# Mutating a minibinder against a bacterial toxin

The target was a bacterial toxin, or possibly one domain of it: MPKFLWSIEKNRALKEHSDRHICFEDIVAGIDAGGLLDDIEHPNFEKYPNQRILVVAFSGYVYAVPYIQEADGSLFLKTAFPSRRLRRIYLPGEDHDEET

The starting design was a 67-residue minibinder: MTVREQLYELQNGFYLRRLKRLLSPEDFRRVEAVFARLPTFEAKHRMLRAVSLSRDMEAAIAAAEAQ

Backbone model:
Amino acid sequence: MPKFLWSIEKNRALKEHSDRHICFEDIVAGIDAGGLLDDIEHPNFEKYPNQRILVVAFSGYVYAVPYIQEADGSLFLKTAFPSRRLRRIYLPGEDHDEET
Amino acid sequence: MTVREQLYELQNGFYLRRLKRLLSPEDFRRVEAVFARLPTFEAKHRMLRAVSLSRDMEAAIAAAEAQ
Repeated sequence: MPKFLWSIEKNRALKEHSDRHICFEDIVAGIDAGGLLDDIEHPNFEKYPNQRILVVAFSGYVYAVPYIQEADGSLFLKTAFPSRRLRRIYLPGEDHDEET
Repeated sequence: MTVREQLYELQNGFYLRRLKRLLSPEDFRRVEAVFARLPTFEAKHRMLRAVSLSRDMEAAIAAAEAQ
């Protein structure tokens, strides 16, 4: 399990200003419960050359979690937001029709 | 174990659980056999992701067995 870090102020902002009450502790709980779906390059690599995105399933949603890997191997989480596009890509069985 | 390897290991856990739920016991055993012989967390991840996201899982399992 990697070490995760974040800004206390950003985490408070996530808790206080979201209709979906997400925080970094929830993201870590999702990863610990086996919900890490992918670790991908930031789509704006030129502007954010050292940022990557964790794709995390938690509580029925899929979240994009931009992060920076620090020199000591810690992962500094920048923010977290739900993405229906990522849910369609990584959980195509959301409809699960092929199971039945 | 590197951070990258730890991240792949976590992702592999997700896909193994998902495939166990989606596949018959026989097909899941086929996936497990391929998984066991692949040498790196990254190779395991590529295989599991390819099978899990495939529209034709039987074809994806067969392709993985051929490699």

The structures and binding effects described here, however plausible, were computed rather than measured.

## Step 1: L7Q

Leu7, in the binder's first helix, lay against target residues Pro2, Leu36 and Leu75. With L7Q built in, the binder was predicted to be a far looser partner, and the starting design remained the current lead. The variant could not be placed reliably on the target, probably because a polar amide suited this hydrophobic patch poorly.

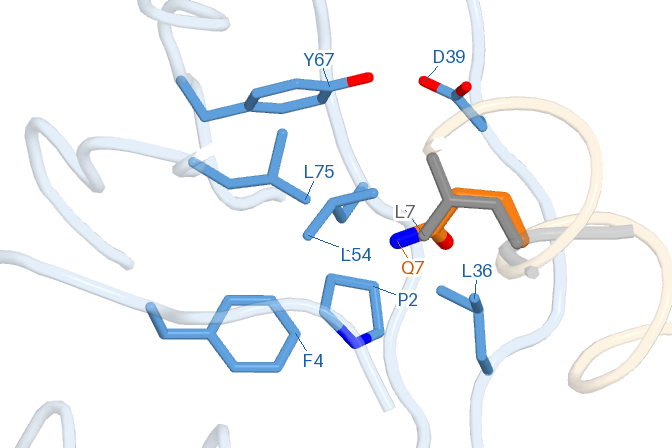
L7Q laid onto the earlier design's pose, with the old side chain gray, the new one orange, and target residues including Pro2, Leu36 and Leu75 blue. Here and below, any dashes link polar atoms that lie close in one sampled model; the discussion ignores those that don't recur across predictions.

## Step 2: F14Y

Further along helix 1, Phe14 rested on the target's Gly34 and Leu37. The predicted binding outlook for F14Y was neutral, and the mutation was not kept. Tyrosine touched the same residues, suggesting that the ring did the work and the hydroxyl added little.

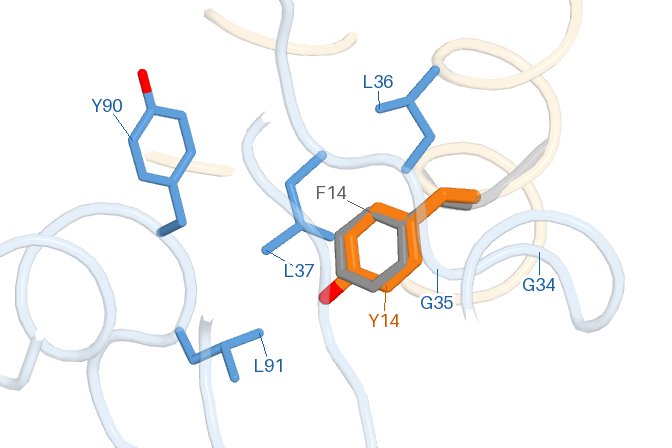
F14Y beside target residues including Gly34, Leu37 and Leu91.

## Step 3: R17W

Arg17 of helix 1 donated a hydrogen bond to the backbone of target Gly34. Of the current lead and the R17W variant, the lead was the better predicted binder. Tryptophan lost that bond and found no lasting contact, though the cost may have come as much from its bulky, unpartnered ring as from the missing bond.

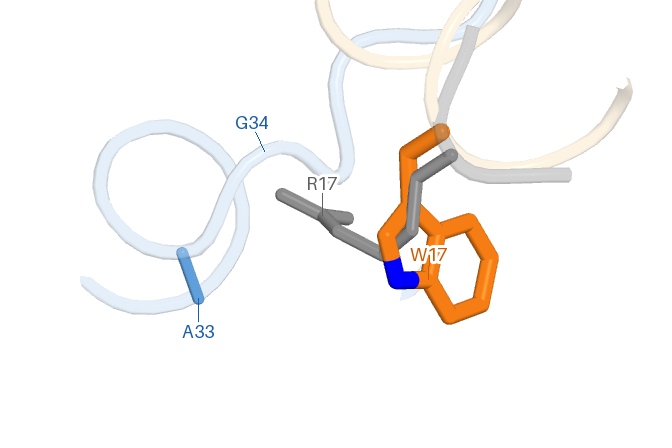
R17W with target Ala33 and Gly34.

## Step 4: L10M

Leu10, also in helix 1, touched the target's Met1 and Leu36. Introducing L10M was predicted to leave binding about unchanged, so leucine stayed. Methionine met target Pro2, Ile31 and Leu36, while binder Arg18 gained a hydrogen bond to the backbone of target Pro92. Binder Gln6 and Leu7 both came away from Pro2, so gains and losses may have cancelled.

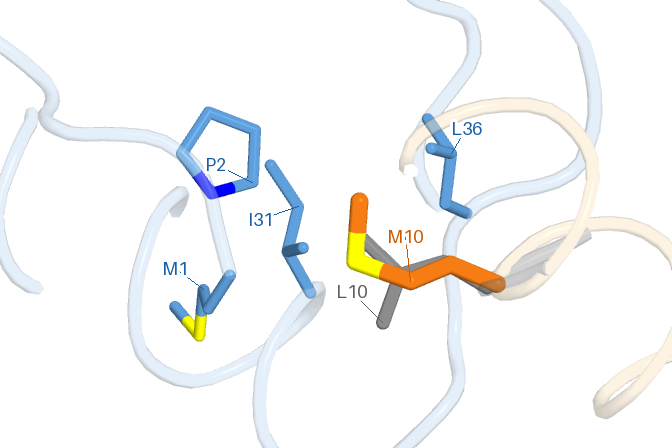
L10M among target Met1, Pro2, Ile31 and Leu36.

## Step 5: L10Y

L10Y put an aromatic ring where the same leucine met target Met1 and Leu36. Its computed binding outlook was strongly negative. Tyrosine kept both neighbours and added target Ile31, while binder Leu7 reached target Leu54 and binder Arg18 bonded to the backbone of target Pro92. These contacts did not explain the drop; perhaps the rigid ring was hard to accommodate.

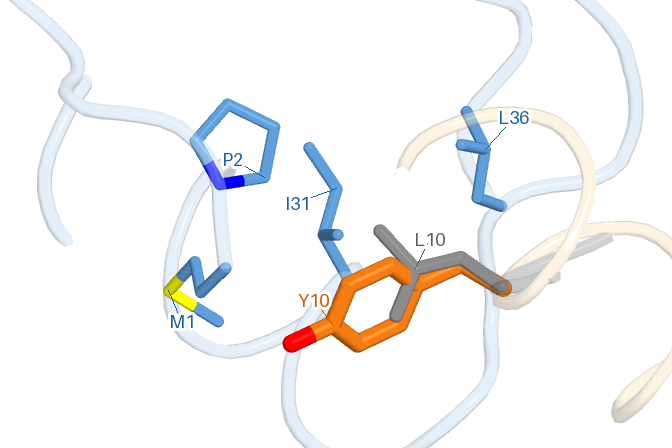
L10Y with target Met1, Pro2, Ile31 and Leu36.

## Step 6: Q11N

Gln11 of helix 1 leaned on the target's Leu36 and Asp38. Between the current lead and the Q11N variant, the prediction favored the lead by a wide margin. Yet asparagine hydrogen-bonded to the backbone of target Leu36 and Leu37, and binder Leu7 picked up target Leu54. Possibly those bonds did not repay the cost of stripping water from an amide held so close to the helix.

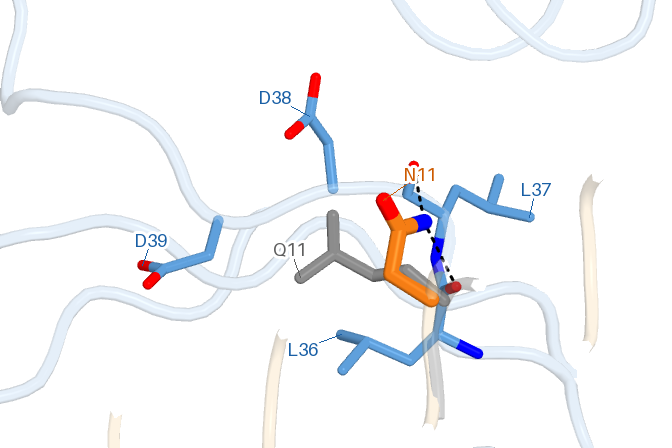
Q11N against the target stretch from Leu36 to Asp39.

## Step 7: F14V

F14V replaced the ring lying on target Gly34 and Leu37 with a small branched side chain. So altered, the binder was modelled as a looser partner than the current lead. Valine still touched Gly34 but not Leu37, and that lost hydrophobic contact was the likely cost.

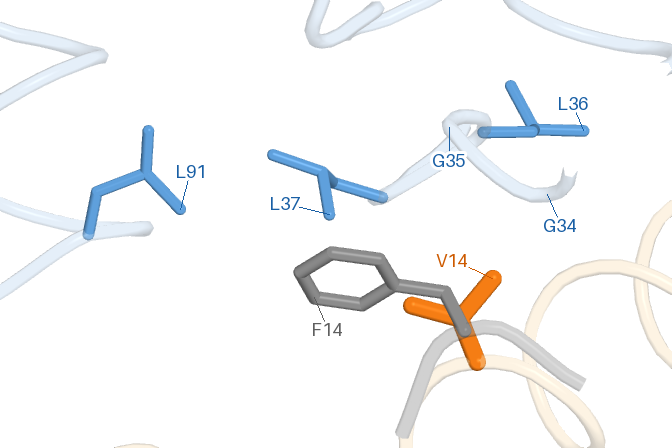
F14V near target residues including Gly34 and Leu37.

## Step 8: L22H

Leu22, late in helix 1, had no persistent contact with the target. The predicted outlook for L22H was neutral, and the current lead stood. Histidine found no regular partner either, consistent with a position outside the interface.

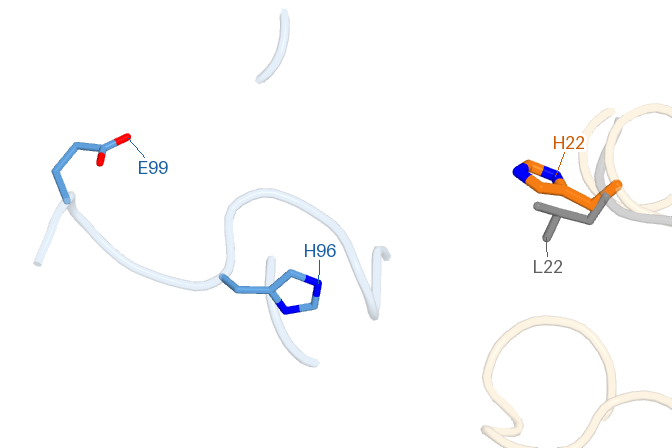
L22H with target His96 and Glu99.

## Step 9: Q11A

Q11A cut the glutamine that touched target Leu36 and Asp38 back to a methyl group. Of the two designs, the variant was the better predicted binder, and it became the current lead. Alanine kept Leu36, while binder Val3 gained target Gln69 and binder Leu7 gained target Asp39 and Leu54. A small, helix-favoring residue probably let the neighbouring side chains settle more snugly.

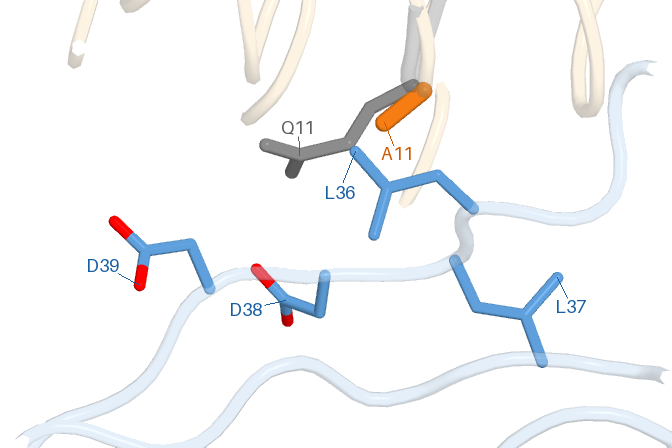
Q11A facing target Leu36, Leu37, Asp38 and Asp39.

## Step 10: V3M

Near the start of helix 1, Val3 now sat against target Gln69, Gly73 and Leu75. Adding V3M to the current lead gave a partner predicted to bind more loosely. Methionine held Gln69 and Leu75 but lost Gly73, suggesting that compact valine fitted this surface better than a long, flexible chain.

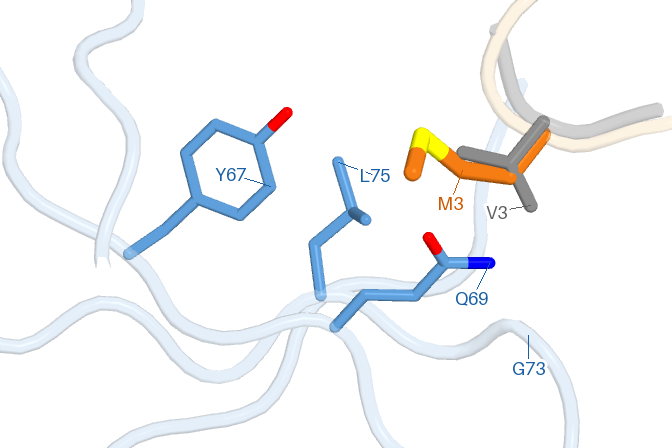
V3M beside target Tyr67, Gln69, Gly73 and Leu75.

## Step 11: R49Y

Arg49, in the binder's third helix, formed a salt bridge with target Asp38. For R49Y the computed binding outlook was neutral, and it was not carried forward. Tyrosine gave up the bridge and lay against target Tyr90, while binder Leu53 gained target Pro92. The new packing seemed roughly to offset the lost charge pair.

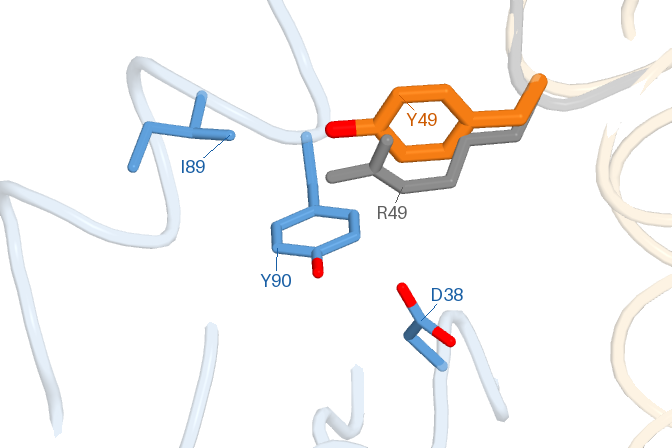
R49Y with target Asp38, Ile89 and Tyr90.

## Step 12: L7V

In the current lead, Leu7 was surrounded by target Pro2, Leu36, Asp39, Leu54 and Leu75. With L7V in place, the binder was expected to hold the target far more loosely. Valine lost Pro2 and Leu75, although binder Ala11 gained target Leu37. Being hydrophobic was apparently insufficient here without leucine's reach.

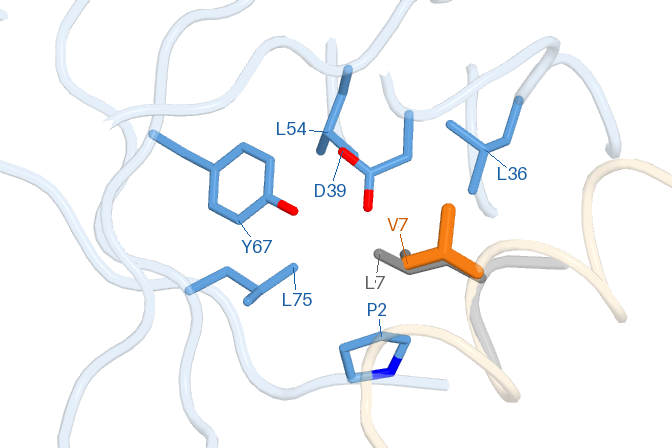
L7V among target residues including Pro2, Leu36, Leu54 and Leu75.

## Step 13: R49K

R49K exchanged the arginine paired with target Asp38 for another positive residue. Set against the current lead, the variant was the better predicted binder, so Q11A+R49K went forward. Lysine kept the salt bridge and also packed against Asp38, and binder Ala11 gained target Leu37. The slimmer side chain may have allowed a closer fit while preserving the charge pair.

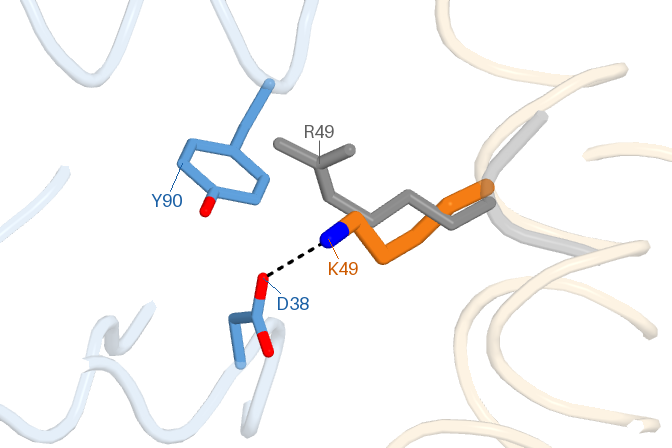
R49K beside target Asp38 and Tyr90.

## Step 14: H45R

His45 of helix 3 only grazed the target's Leu37 and Asp38. The modelled outlook for H45R was strongly negative. Arginine formed a salt bridge with Asp38, and binder Leu53 gained target Pro92. However, binder Ala11 lost target Leu36 and Leu37, and binder Arg18 lost target Leu91. The longer residue may have made its bridge at the price of unseating helix 1.

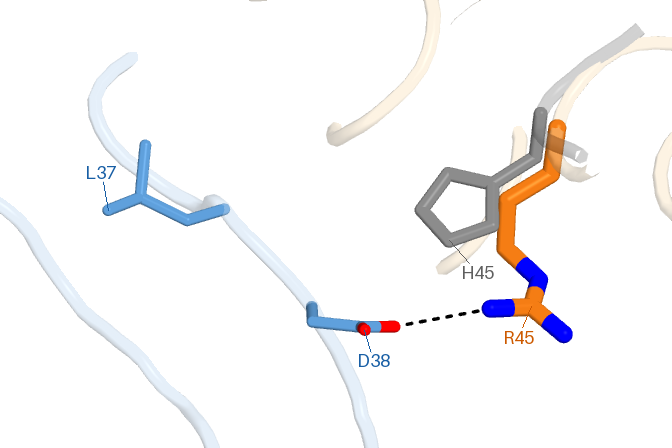
H45R with target Leu37 and Asp38.

## Step 15: F14V on Q11A+R49K

In this background, binder Phe14 touched target Leu91 as well as Gly34 and Leu37. Of the current lead and its F14V variant, the lead was predicted to bind better. Valine retained only Gly34, and binder Ala11, Arg17 and Arg18 lost their contacts with target Leu37, Gly34 and Leu91, respectively. The ring appeared to help seat its neighbours too.

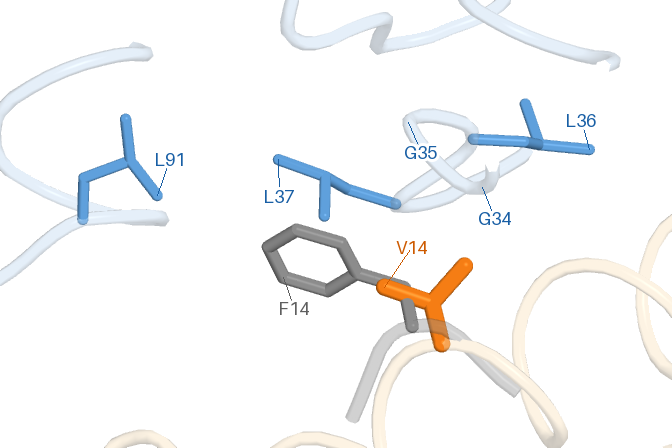
F14V amid target residues including Gly34, Leu37 and Leu91.

## Step 16: R18Y

Arg18 of helix 1 lay along target Leu91, hydrogen-bonded to the backbone of Pro92 and formed a salt bridge with Glu94. Engineering in R18Y made the binder a far looser partner in the prediction. Tyrosine kept Leu91 and bonded instead to the backbone of target Gly93, while binder Tyr15 lost its hydrogen bond to target Leu37. That loss and the missing charge pair probably both contributed.

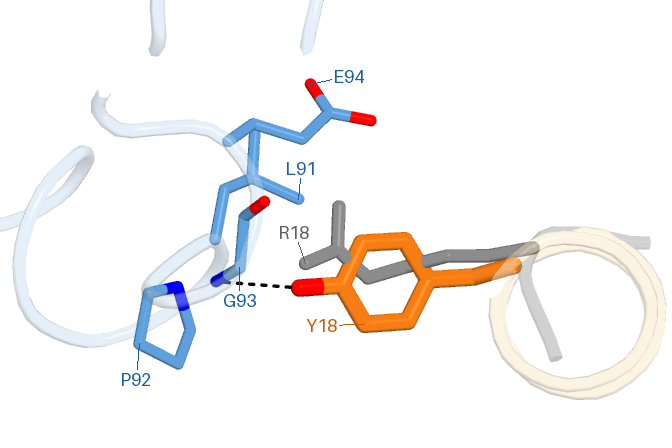
R18Y along the target loop from Leu91 to Glu94.

## Step 17: Y15H

Tyr15 of helix 1 rested on target Leu37 and hydrogen-bonded to its backbone. The predicted binding outlook for Y15H was positive, making Q11A+Y15H+R49K the current lead. Histidine kept the bond without the packing, while binder Phe14 gained target Gly35 and binder Lys49 gained target Tyr90. The smaller ring may have given the surrounding residues room to close in.

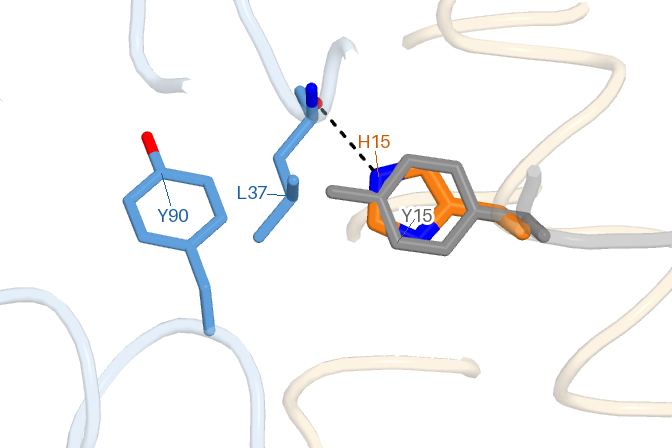
Y15H with target Leu37 and Tyr90.

## Step 18: L10R

Binder Leu10 now touched only Leu36 of the target. Between the current lead and the L10R variant, neither was predicted to bind better, so leucine was retained. Arginine lay against target Met1 and Leu36 and bonded to the backbone of Ile31, but binder Val3 and Leu7 lost target Pro2. Its flexible stem probably stood in for leucine, much as methionine had.

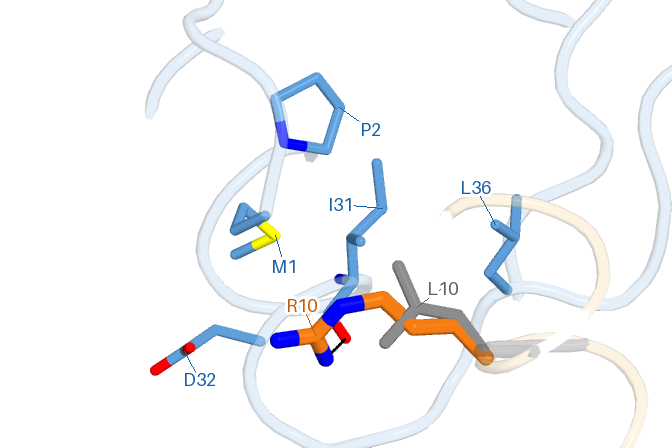
L10R near target residues including Met1, Ile31 and Leu36.

## Step 19: R17Y

Binder Arg17 still made its hydrogen bond to the backbone of target Gly34. With R17Y introduced, the binder was modelled as an essentially unchanged partner, and the mutation was left out. Tyrosine had no stable target contact, while binder Arg4 gained a hydrogen bond to target Tyr67. Either that compensated, or the bond to Gly34 was worth little.

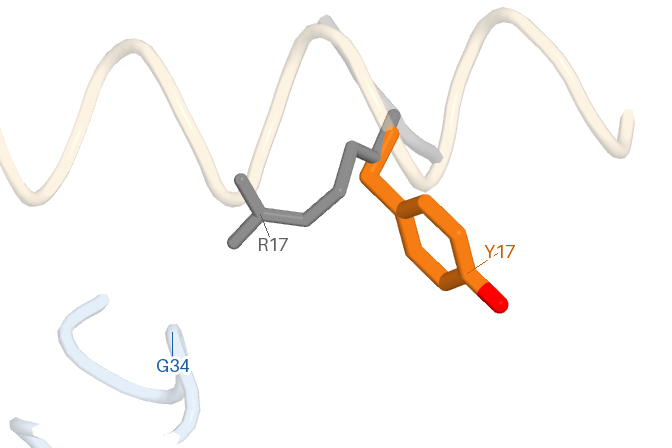
R17Y with target Gly34.

## Q11A+Y15H+R49K

The best design overall carried Q11A+Y15H+R49K. Its interface was modelled with confidence, and it was predicted to bind far better than the starting design.

Its sequence was: MTVREQLYELANGFHLRRLKRLLSPEDFRRVEAVFARLPTFEAKHRMLKAVSLSRDMEAAIAAAEAQ

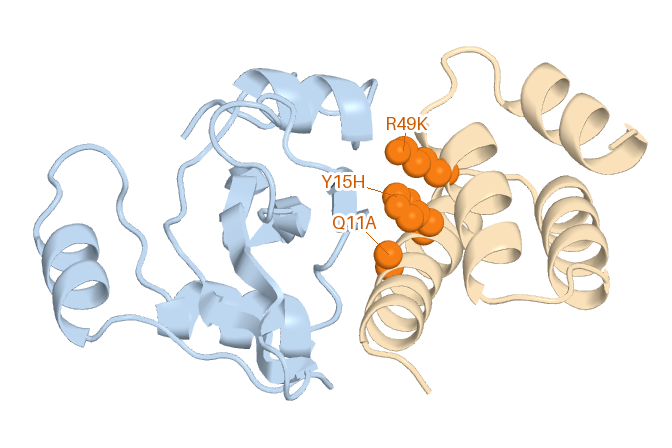
The whole final complex, with the target pale blue, the binder pale orange and the side chains of Q11A+Y15H+R49K as orange spheres.

## What the predictions favored for this target

The predictions favored a binder whose first helix lay snugly along target residues Gly34 to Asp39. Binder position 7 needed leucine's hydrophobic reach across target Pro2, Leu36, Leu54 and Leu75, and position 14 needed an aromatic ring over target Leu37 and Leu91. Arginine at 18 engaged the target loop from Leu91 to Glu94, while lysine at 49 tied helix 3 to target Asp38 and Tyr90.

Around those anchors, compact binder residues did best: valine at 3, alanine at 11, and histidine at 15 and 45. Position 10 accepted leucine or a flexible substitute, position 17 tolerated tyrosine, and position 22 seemed to matter little.

The changes to avoid were a shorter or polar residue at 7, an amide at 11, loss of the ring at 14, tyrosine at 10 or 18, methionine at 3, tryptophan at 17 and arginine at 45. Several of the poorest variants made new hydrogen bonds or a new salt bridge, so an added contact alone was a weak guide. Each predicted improvement came from a smaller side chain that kept a main contact while other binder residues gained packing.